Substitutions in a minibinder against a bacterial GIY-YIG domain-containing protein

The starting design was a 94-residue minibinder that rested its second and third helices, and the loop after them, against a bacterial GIY-YIG domain-containing protein. All structures and binding effects here were computed, not measured.

Target sequence: MKERTKRSGRFFVYIIECKDGTYYTGYTNNLKTRLIRHNKGFASKYTRPKLPVRLVWKKGFLYFRSAFMMERRIKKLTRKQKEELVRGKRLDKVLTDARK

Starting binder: SREALLAFIREVKRKFKAAYKKVVEKGEGGDALFEAIGEILFSSEEKEEQRFGALLANSFARENGDIASDTDYDELYTAFIKFLEQEEKEALAQ

A model of the two together, with the target as the first chain:
């Protein structure tokens, strides 16, 4: 009998906090490796001058399009709304409030 | 059909090269180019093209395990162009 393997969350939308306290929202299909590359200065020209960074929020998706669409929506949130996500408010509630 | 897939891949490649040129000319970063990939792959209202876009998107993301929305635009360009050229070769070899 085969054991089931966990298959959730191959594509991630994430928020990192940079050294200067600013948030950066991104997508990756390998979150652990991406964070390591950020902190080594090999990931992004945007974050390189603001190292170190730390992960403050993430959500996994089964499909690339879902992660792509969500990353665009989260990028448009205000700092206060992103802070609500970081503090644990449900994503669907934050997104619903943002539409108003 | 194979012919429809080939036409779609070639159109995506043409649009992507144009998007890359604009990103470079405007001094924008890789986030702008990553957004363009999604717009090109997901904007069609035609169902067959929507299916092709979804298949290409999942394959690209699976095959390029170190590409992210904040990847530098030259690295992203090279990876996506190589991916599209491989897909075109595979479709032609059928």
């Amino acid at each position: 009998m085969k054991e089931r393997t966990k298959r959730s969350g191959r594509f991630f939308v994430y928020i990192i906090e940079c050294k200067d306290g600013t948030y950066y929202t991104g997508y990756t299909n390998n979150l652990k490796t991406r964070l390591i590359r950020h902190n080594k200065g090999f990931a992004s020209k945007y974050t390189r001058p603001k190292l170190p960074v730390r992960l403050v929020w993430k959500k996994g998706f089964l499909y690339f399009r879902s992660a792509f669409m969500m990353e665009r929506r989260i990028k448009k949130l205000t700092r206060k709304q992103k802070e609500e996500l970081v503090r644990g408010k449900r994503l669907d509630k934050v997104l619903t409030d943002a539409r108003k | 059909s194979r012919e429809a897939l080939l036409a779609f891949i070639r159109e995506v490649k043409r649009k992507f090269k144009a998007a890359y040129k604009k990103v470079v000319e405007k001094g924008e970063g890789g986030d702008a180019l990553f957004e363009a990939i999604g717009e090109i792959l997901f904007s069609s209202e035609e169902k067959e093209e929507q299916r092709f876009g979804a298949l290409l998107a999942n394959s690209f993301a699976r095959e390029n395990g170190d590409i992210a929305s904040d990847t530098d635009y030259d690295e992203l360009y090279t990876a996506f162009i190589k991916f599209l050229e491989q897909e075109e070769k595979e479709a032609l070899a059928q």

On binder helix 2, Phe34 and Phe42 covered a hydrophobic patch around target Phe64 and Phe68, while Asp31, Glu35 and Glu39 paired with target Lys75 or Arg72. Helix 3 lay against target Phe11 and Phe64, and the loop ran along the target strand carrying Tyr27 and reached target Arg34. Each mutant was made from the incumbent, the best design so far, and compared with it.

The first mutant changed glutamate 35 to leucine and serine 69 to tyrosine. The glutamate had paired with target Arg72, and the serine had hydrogen-bonded to target Glu71 and the Tyr27 backbone. These substitutions were expected to weaken the complex. No reliable pose emerged, though a lost salt bridge or crowding beside the strand could have been responsible.

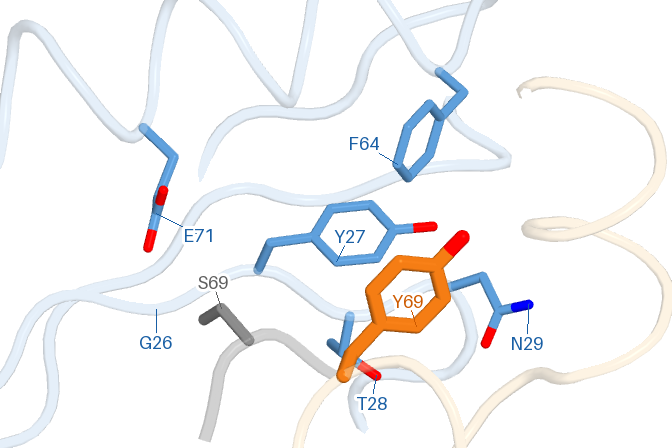
Serine 69 to tyrosine, overlaid on the earlier pose near target Tyr27 and Glu71, with the old side chain gray, the new one orange and target residues blue. Throughout, dashed lines are the polar contacts of just the one model drawn; the text goes by what most predictions agree on, which may be fewer bonds.

Next came phenylalanine 34 to histidine and phenylalanine 42 to methionine, replacing rings that had both touched target Phe64 and Phe68. This likely made the binder much looser than the incumbent. Its placement was uncertain; the patch presumably preferred nonpolar rings to a polar ring and a flexible chain.

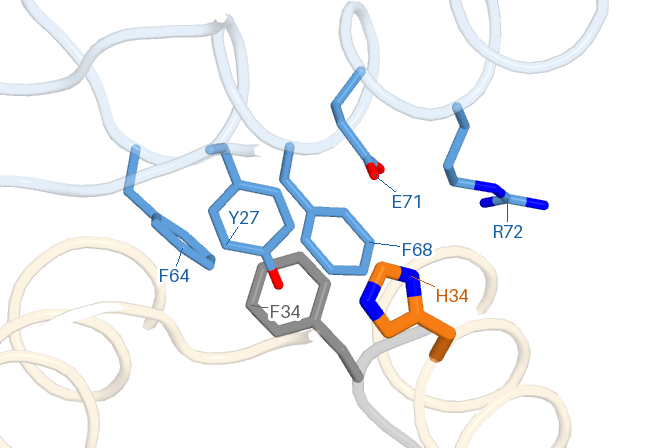
Phenylalanine 34 to histidine, with target Tyr27, Phe64 and Phe68.

Alanine 57 to lysine and threonine 71 to aspartate altered a contact with target Phe64 and a hydrogen bond to target Arg34, respectively. With these changes, predicted affinity fell sharply. There was no dependable structure, but a long, charged lysine probably fitted poorly against the target's ring.

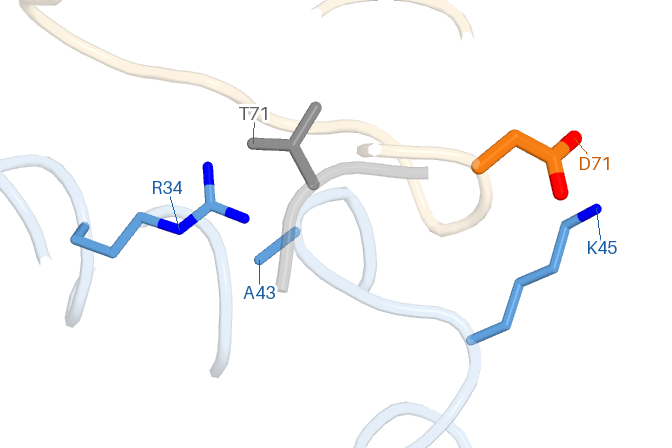
Threonine 71 to aspartate, overlaid on the earlier pose near target Arg34 and Lys45.

Phenylalanine 34 to tyrosine was combined with threonine 71 to tyrosine. The former residue had sat among target Tyr27, Phe64 and Phe68, and the latter had bonded to target Arg34. The pair was expected to weaken the complex. The new contacts were unresolved, although burying a hydroxyl among those rings may have been costly.

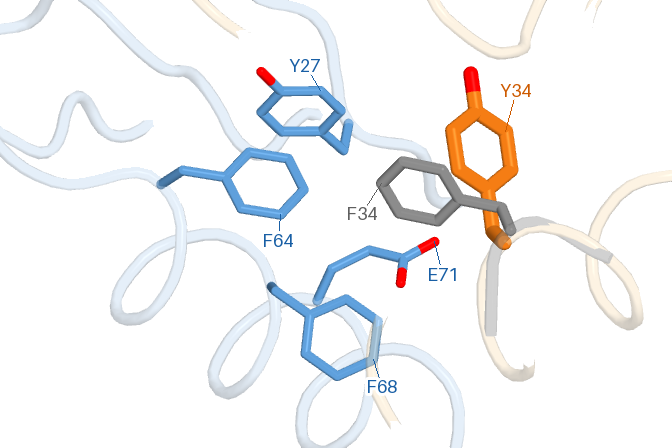
Phenylalanine 34 to tyrosine, overlaid on the earlier pose among target Tyr27, Phe64 and Phe68.

Aspartate 31 to asparagine and glutamate 39 to methionine replaced the salt-bridge partners of target Lys75 and Arg72. The result was likely a far looser binder. It could not be placed reliably, and the simplest inference was that this basic part of the target needed negative charge opposite it.

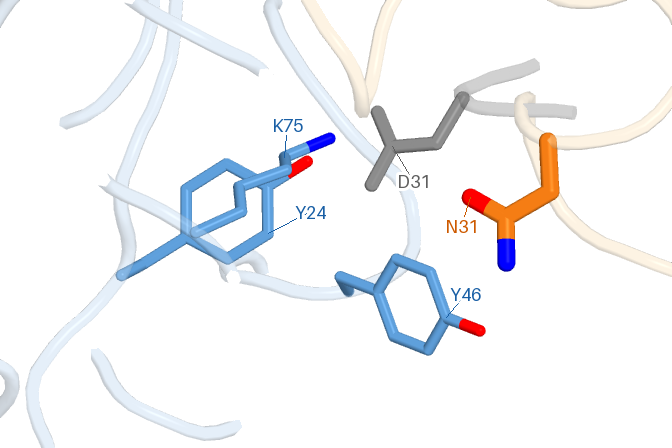
Aspartate 31 to asparagine, overlaid on the earlier pose near target Tyr24 and Lys75.

Another mutant took alanine 57 to threonine, beside target Phe64, and aspartate 70 to glutamate, where the aspartate had touched target Tyr24 and Ser44 and paired with Arg34. Modelled affinity dropped steeply. No trustworthy pose was available, but both substitutions added bulk without changing charge, suggesting limited room at one or both sites.

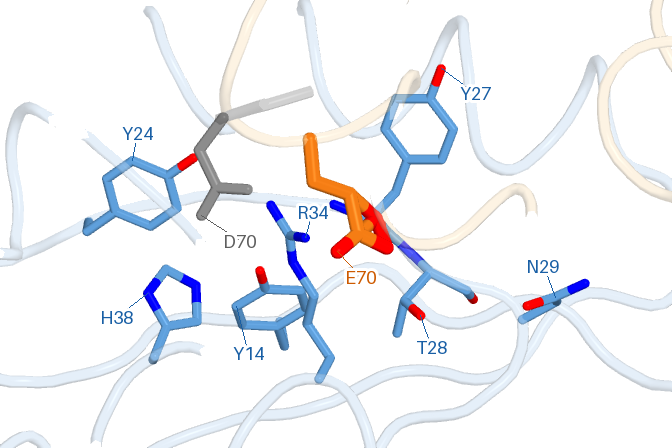
Aspartate 70 to glutamate, with target Tyr24, Arg34 and His38.

Alanine 68 to asparagine and aspartate 70 to tyrosine both changed loop residues that had contacted target Arg34, with the alanine also touching target Thr28. They were expected to weaken the complex greatly. The geometry remained unclear; extra bulk and removal of the arginine's acidic partner were plausible causes.

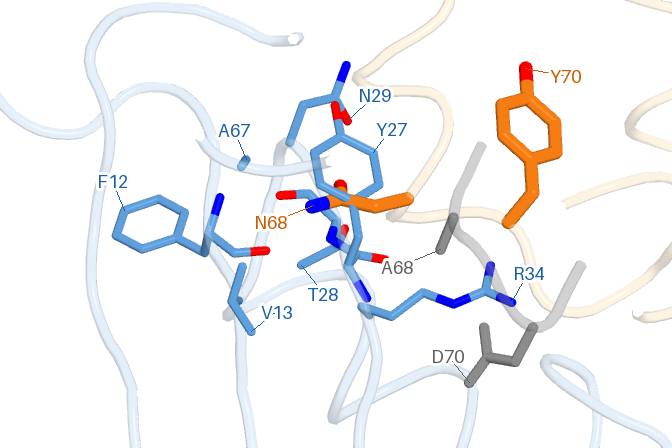
Alanine 68 to asparagine and aspartate 70 to tyrosine, overlaid on the earlier pose near target Thr28 and Arg34.

Alanine 61 to methionine came with alanine 68 to serine. The first alanine had nestled against target Phe11 and Phe64, the second against target Thr28 and Arg34. Together the substitutions likely loosened binding. Without a credible pose, crowding at these sites was only a guess.

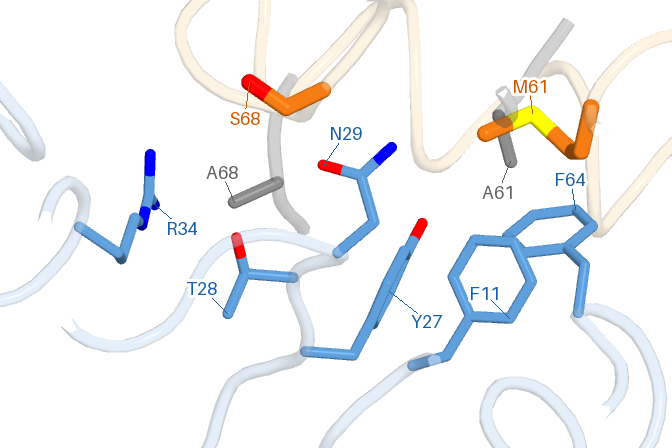
Alanine 61 to methionine and alanine 68 to serine, with target Phe11, Thr28, Arg34 and Phe64.

Phenylalanine 42 to tyrosine was paired with glycine 65 to proline. The ring had covered target Phe64, Arg65, Phe68 and Met69, while the glycine had grazed target Asn29 and Asn30. Predicted affinity rose, and this mutant became the incumbent. The tyrosine kept the same neighbours and the proline reached target Arg7, though binder Asn58 lost its bond to the target Phe64 backbone. Proline may have stiffened the loop in a useful shape, but neither substitution was tested alone.

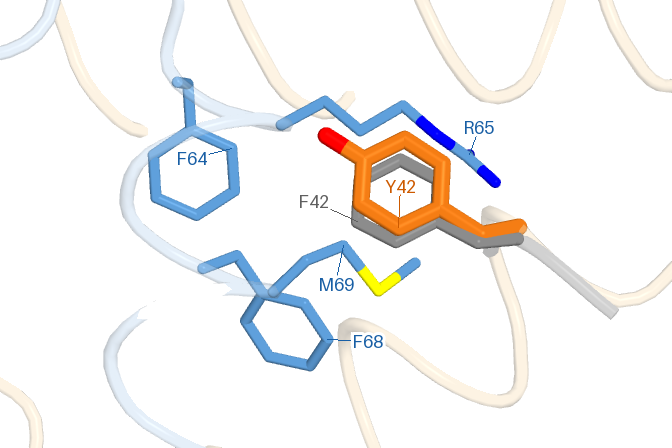
Phenylalanine 42 to tyrosine, with target Phe64, Arg65, Phe68 and Met69.

On that background came phenylalanine 34 to tyrosine, within the target's aromatic patch, and aspartate 70 to asparagine. The aspartate had bonded to target Tyr24, His38 and Ser44 and paired with Arg34. A much weaker complex was expected. No clear pose resulted; asparagine would have kept the shape but lost the charge, perhaps compounding the cost of a buried hydroxyl.

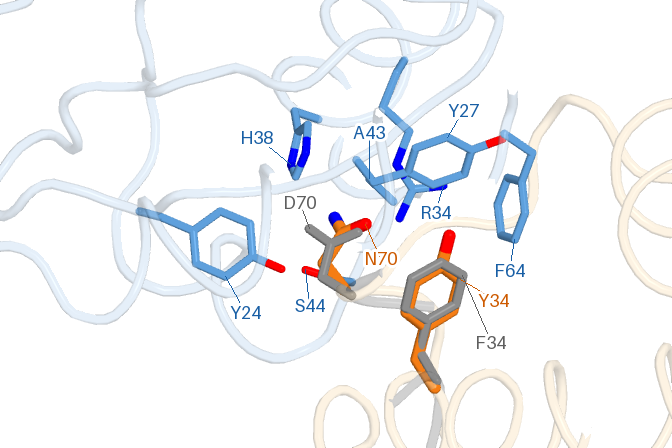
Aspartate 70 to asparagine and phenylalanine 34 to tyrosine, overlaid on the earlier pose near target Tyr27, Arg34 and Phe64.

Glutamate 63 to aspartate shortened a residue that had only brushed target Arg4, and alanine 68 to tryptophan enlarged one lying against target Thr28 and Arg34. This likely made the binder far looser than the incumbent. Its position was uncertain, but the bulky indole seemed the likelier cause.

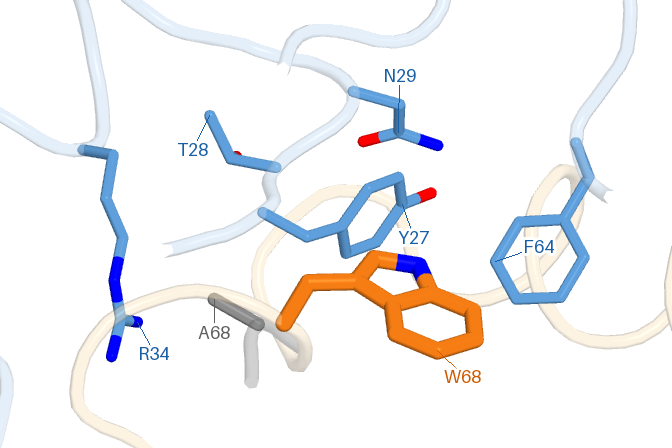
Alanine 68 to tryptophan, overlaid on the earlier pose near target Thr28 and Arg34.

Asparagine 58 to methionine accompanied serine 69 to tyrosine. The asparagine had scarcely reached target Phe64, whereas the serine had bonded to target Tyr24 and the Tyr27 backbone. Computed affinity fell a long way. The contacts could not be established, though a large ring may have pushed the loop off the target strand.

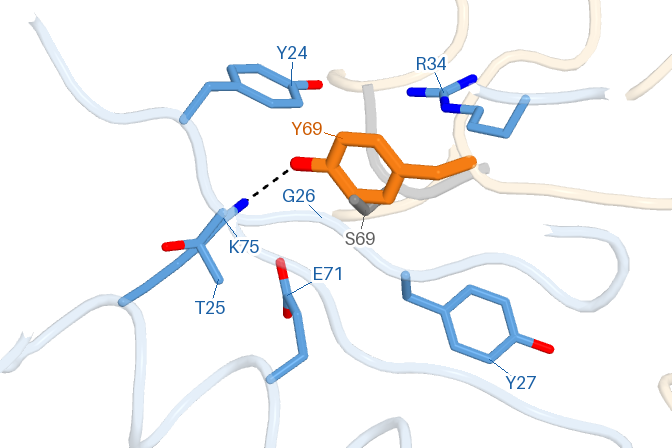
Serine 69 to tyrosine, with target Tyr24, Gly26 and Tyr27.

Glycine 29 to aspartate changed a loop residue with no lasting target contact, and alanine 57 to glycine removed a methyl group that had touched target Phe64. The pair was expected to strengthen the complex greatly, and both were carried forward. The aspartate leaned on and hydrogen-bonded to target Tyr46. The glycine hardly met target Phe64, but binder Asn58 regained its bond to that residue's backbone, and binder Asp31 paired with target Arg72. The new anchor, extra room for helix 3, or both could have helped.

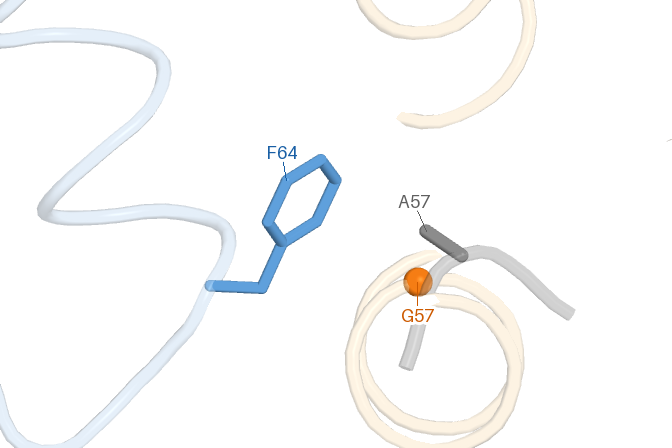
Alanine 57 to glycine, with target Phe64.

Isoleucine 37 to methionine, at a site without consistent target contact, was joined by tyrosine 42 to phenylalanine, over target Arg65, Phe68 and Met69. This likely gave a tighter binder, which became the incumbent. Both new side chains reached target Phe64, suggesting fuller coverage of its ring. Binder Glu39 also recovered its salt bridge to target Arg72, and binder Arg62 bonded to the target Arg7 backbone.

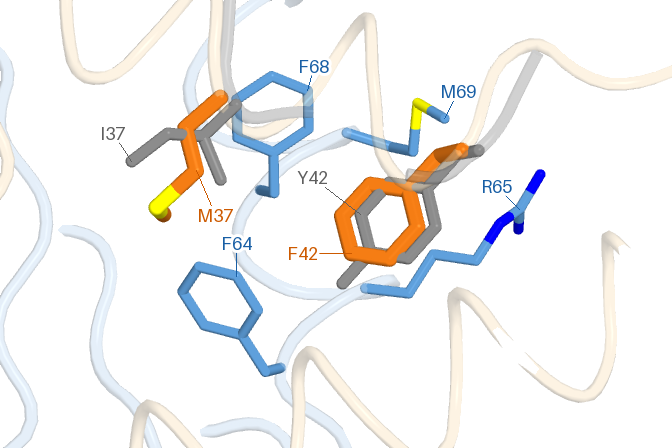
Tyrosine 42 to phenylalanine and isoleucine 37 to methionine, with target Phe64, Arg65, Phe68 and Met69.

Phenylalanine 34 to valine and arginine 62 to aspartate followed. The ring had met target Tyr27, Phe64 and Phe68, and the arginine had touched target Phe11 and bonded to the Arg7 and Gly9 backbone. Predicted affinity plunged. The binder shifted, the valine kept only target Phe68, and the aspartate merely skimmed target Phe11 and Asn29. Both replacements were probably too short, and the reversed charge may also have hurt.

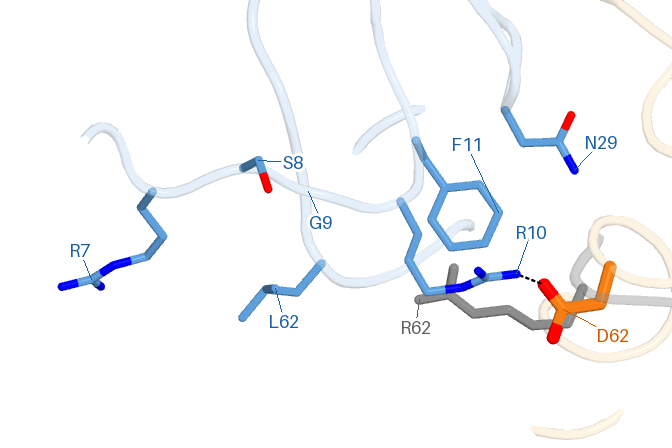
Arginine 62 to aspartate, with target Arg7, Gly9 and Phe11.

Aspartate 31 to methionine and serine 69 to tyrosine replaced residues that had both bonded to target Tyr24, as well as to target Lys75 and Tyr27, respectively. They were expected to weaken the complex severely. The pose moved and neither new residue held a stable contact, consistent with these sites needing short polar side chains.

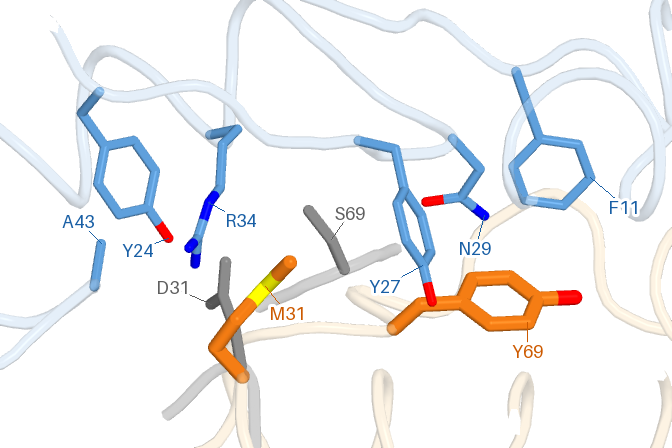
Serine 69 to tyrosine and aspartate 31 to methionine, with the old binder overlaid on the new pose near target Tyr24, Tyr27 and Arg34.

Phenylalanine 34 to tryptophan enlarged the ring in the target's aromatic patch, while arginine 62 to phenylalanine replaced the hydrogen-bond donor to target Arg7 and Gly9. The binder was likely looser than the incumbent. Tryptophan kept the aromatic neighbours, and the new phenylalanine lay against target Arg10 and Phe11. That packing apparently did not make up for lost polar contacts, which included binder Glu39's bridge to target Arg72.

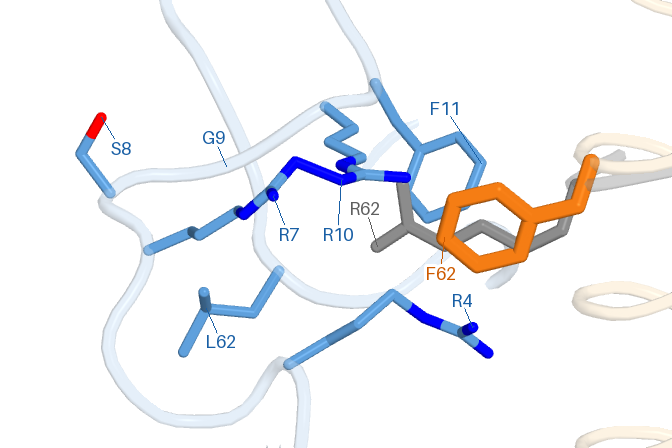
Arginine 62 to phenylalanine, with target Arg7, Gly9, Arg10 and Phe11.

Phenylalanine 42 to tyrosine, over target Phe64 and Phe68, was tried with asparagine 58 to leucine. The asparagine had touched target Phe11 and Tyr63 and bonded to the Phe64 backbone. Modelled affinity fell. Tyrosine preserved the ring's contacts, but leucine retained only target Phe11, and binder Arg62 lost its hold. Since the tyrosine had appeared in a favored mutant, the missing amide was the more plausible cause.

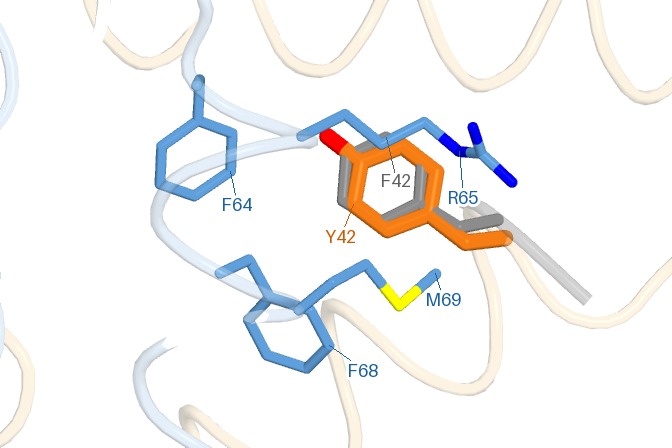
Phenylalanine 42 to tyrosine, with target Phe64, Arg65, Phe68 and Met69.

Valine 23 to alanine changed a helix 1 residue with no steady target partner, and alanine 61 to isoleucine changed one against target Phe11, Asn29 and Phe64. The pair was expected to weaken the complex. Isoleucine additionally reached target Tyr27, but binder Arg62 lost its bonds to the target backbone, perhaps displaced by its larger neighbour. Poorer packing within the binder was also possible.

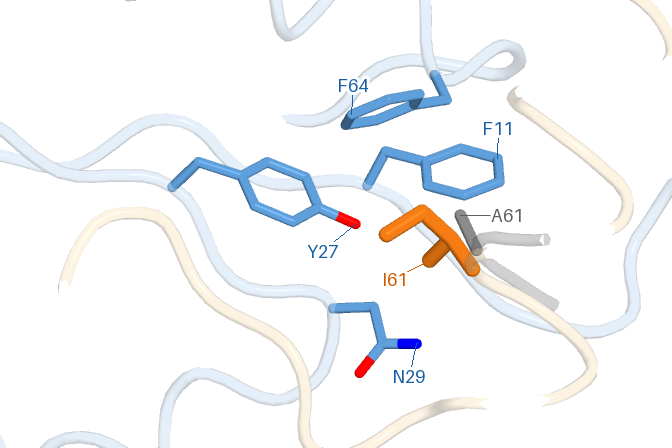
Alanine 61 to isoleucine, with target Phe11, Tyr27, Asn29 and Phe64.

The best design overall carried glycine 29 to aspartate, isoleucine 37 to methionine, alanine 57 to glycine and glycine 65 to proline, with position 42 back at phenylalanine. It had a confidently modelled interface and was predicted to bind far better than the start.

Its sequence: SREALLAFIREVKRKFKAAYKKVVEKGEDGDALFEAMGEILFSSEEKEEQRFGALLGNSFARENPDIASDTDYDELYTAFIKFLEQEEKEALAQ

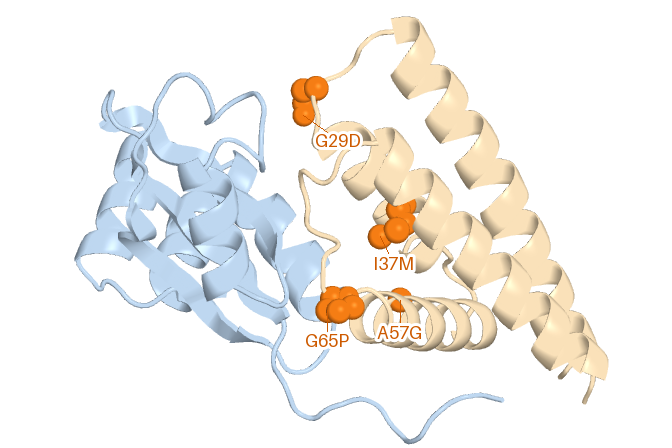
The whole final complex, with the target pale blue, the binder pale orange and side chains that differ from the start as orange spheres.

Because substitutions came in pairs, preferences at single positions remained inferences. The predictions favored a nonpolar cover for the patch around target Phe64 and Phe68, supplied by binder Phe34, Met37 and Phe42. Around it they favored acids: binder Asp31 for target Lys75, binder Glu35 and Glu39 for target Arg72, and binder Asp70 for target Arg34. Binder Asn58, Arg62 and Ser69 provided hydrogen bonds to the target backbone. Binder Asp29 and Pro65 arrived in improved mutants, although their contacts were not among the main ones in the final interface.

The predictions also favored small residues where the chains came close, with glycine at binder position 57, alanine at 61 and 68, and serine at 69. They argued against enlarging those residues, neutralizing the acids, lengthening Asp70, replacing Phe34, or trading the hydrogen-bonding side chains for hydrophobic bulk.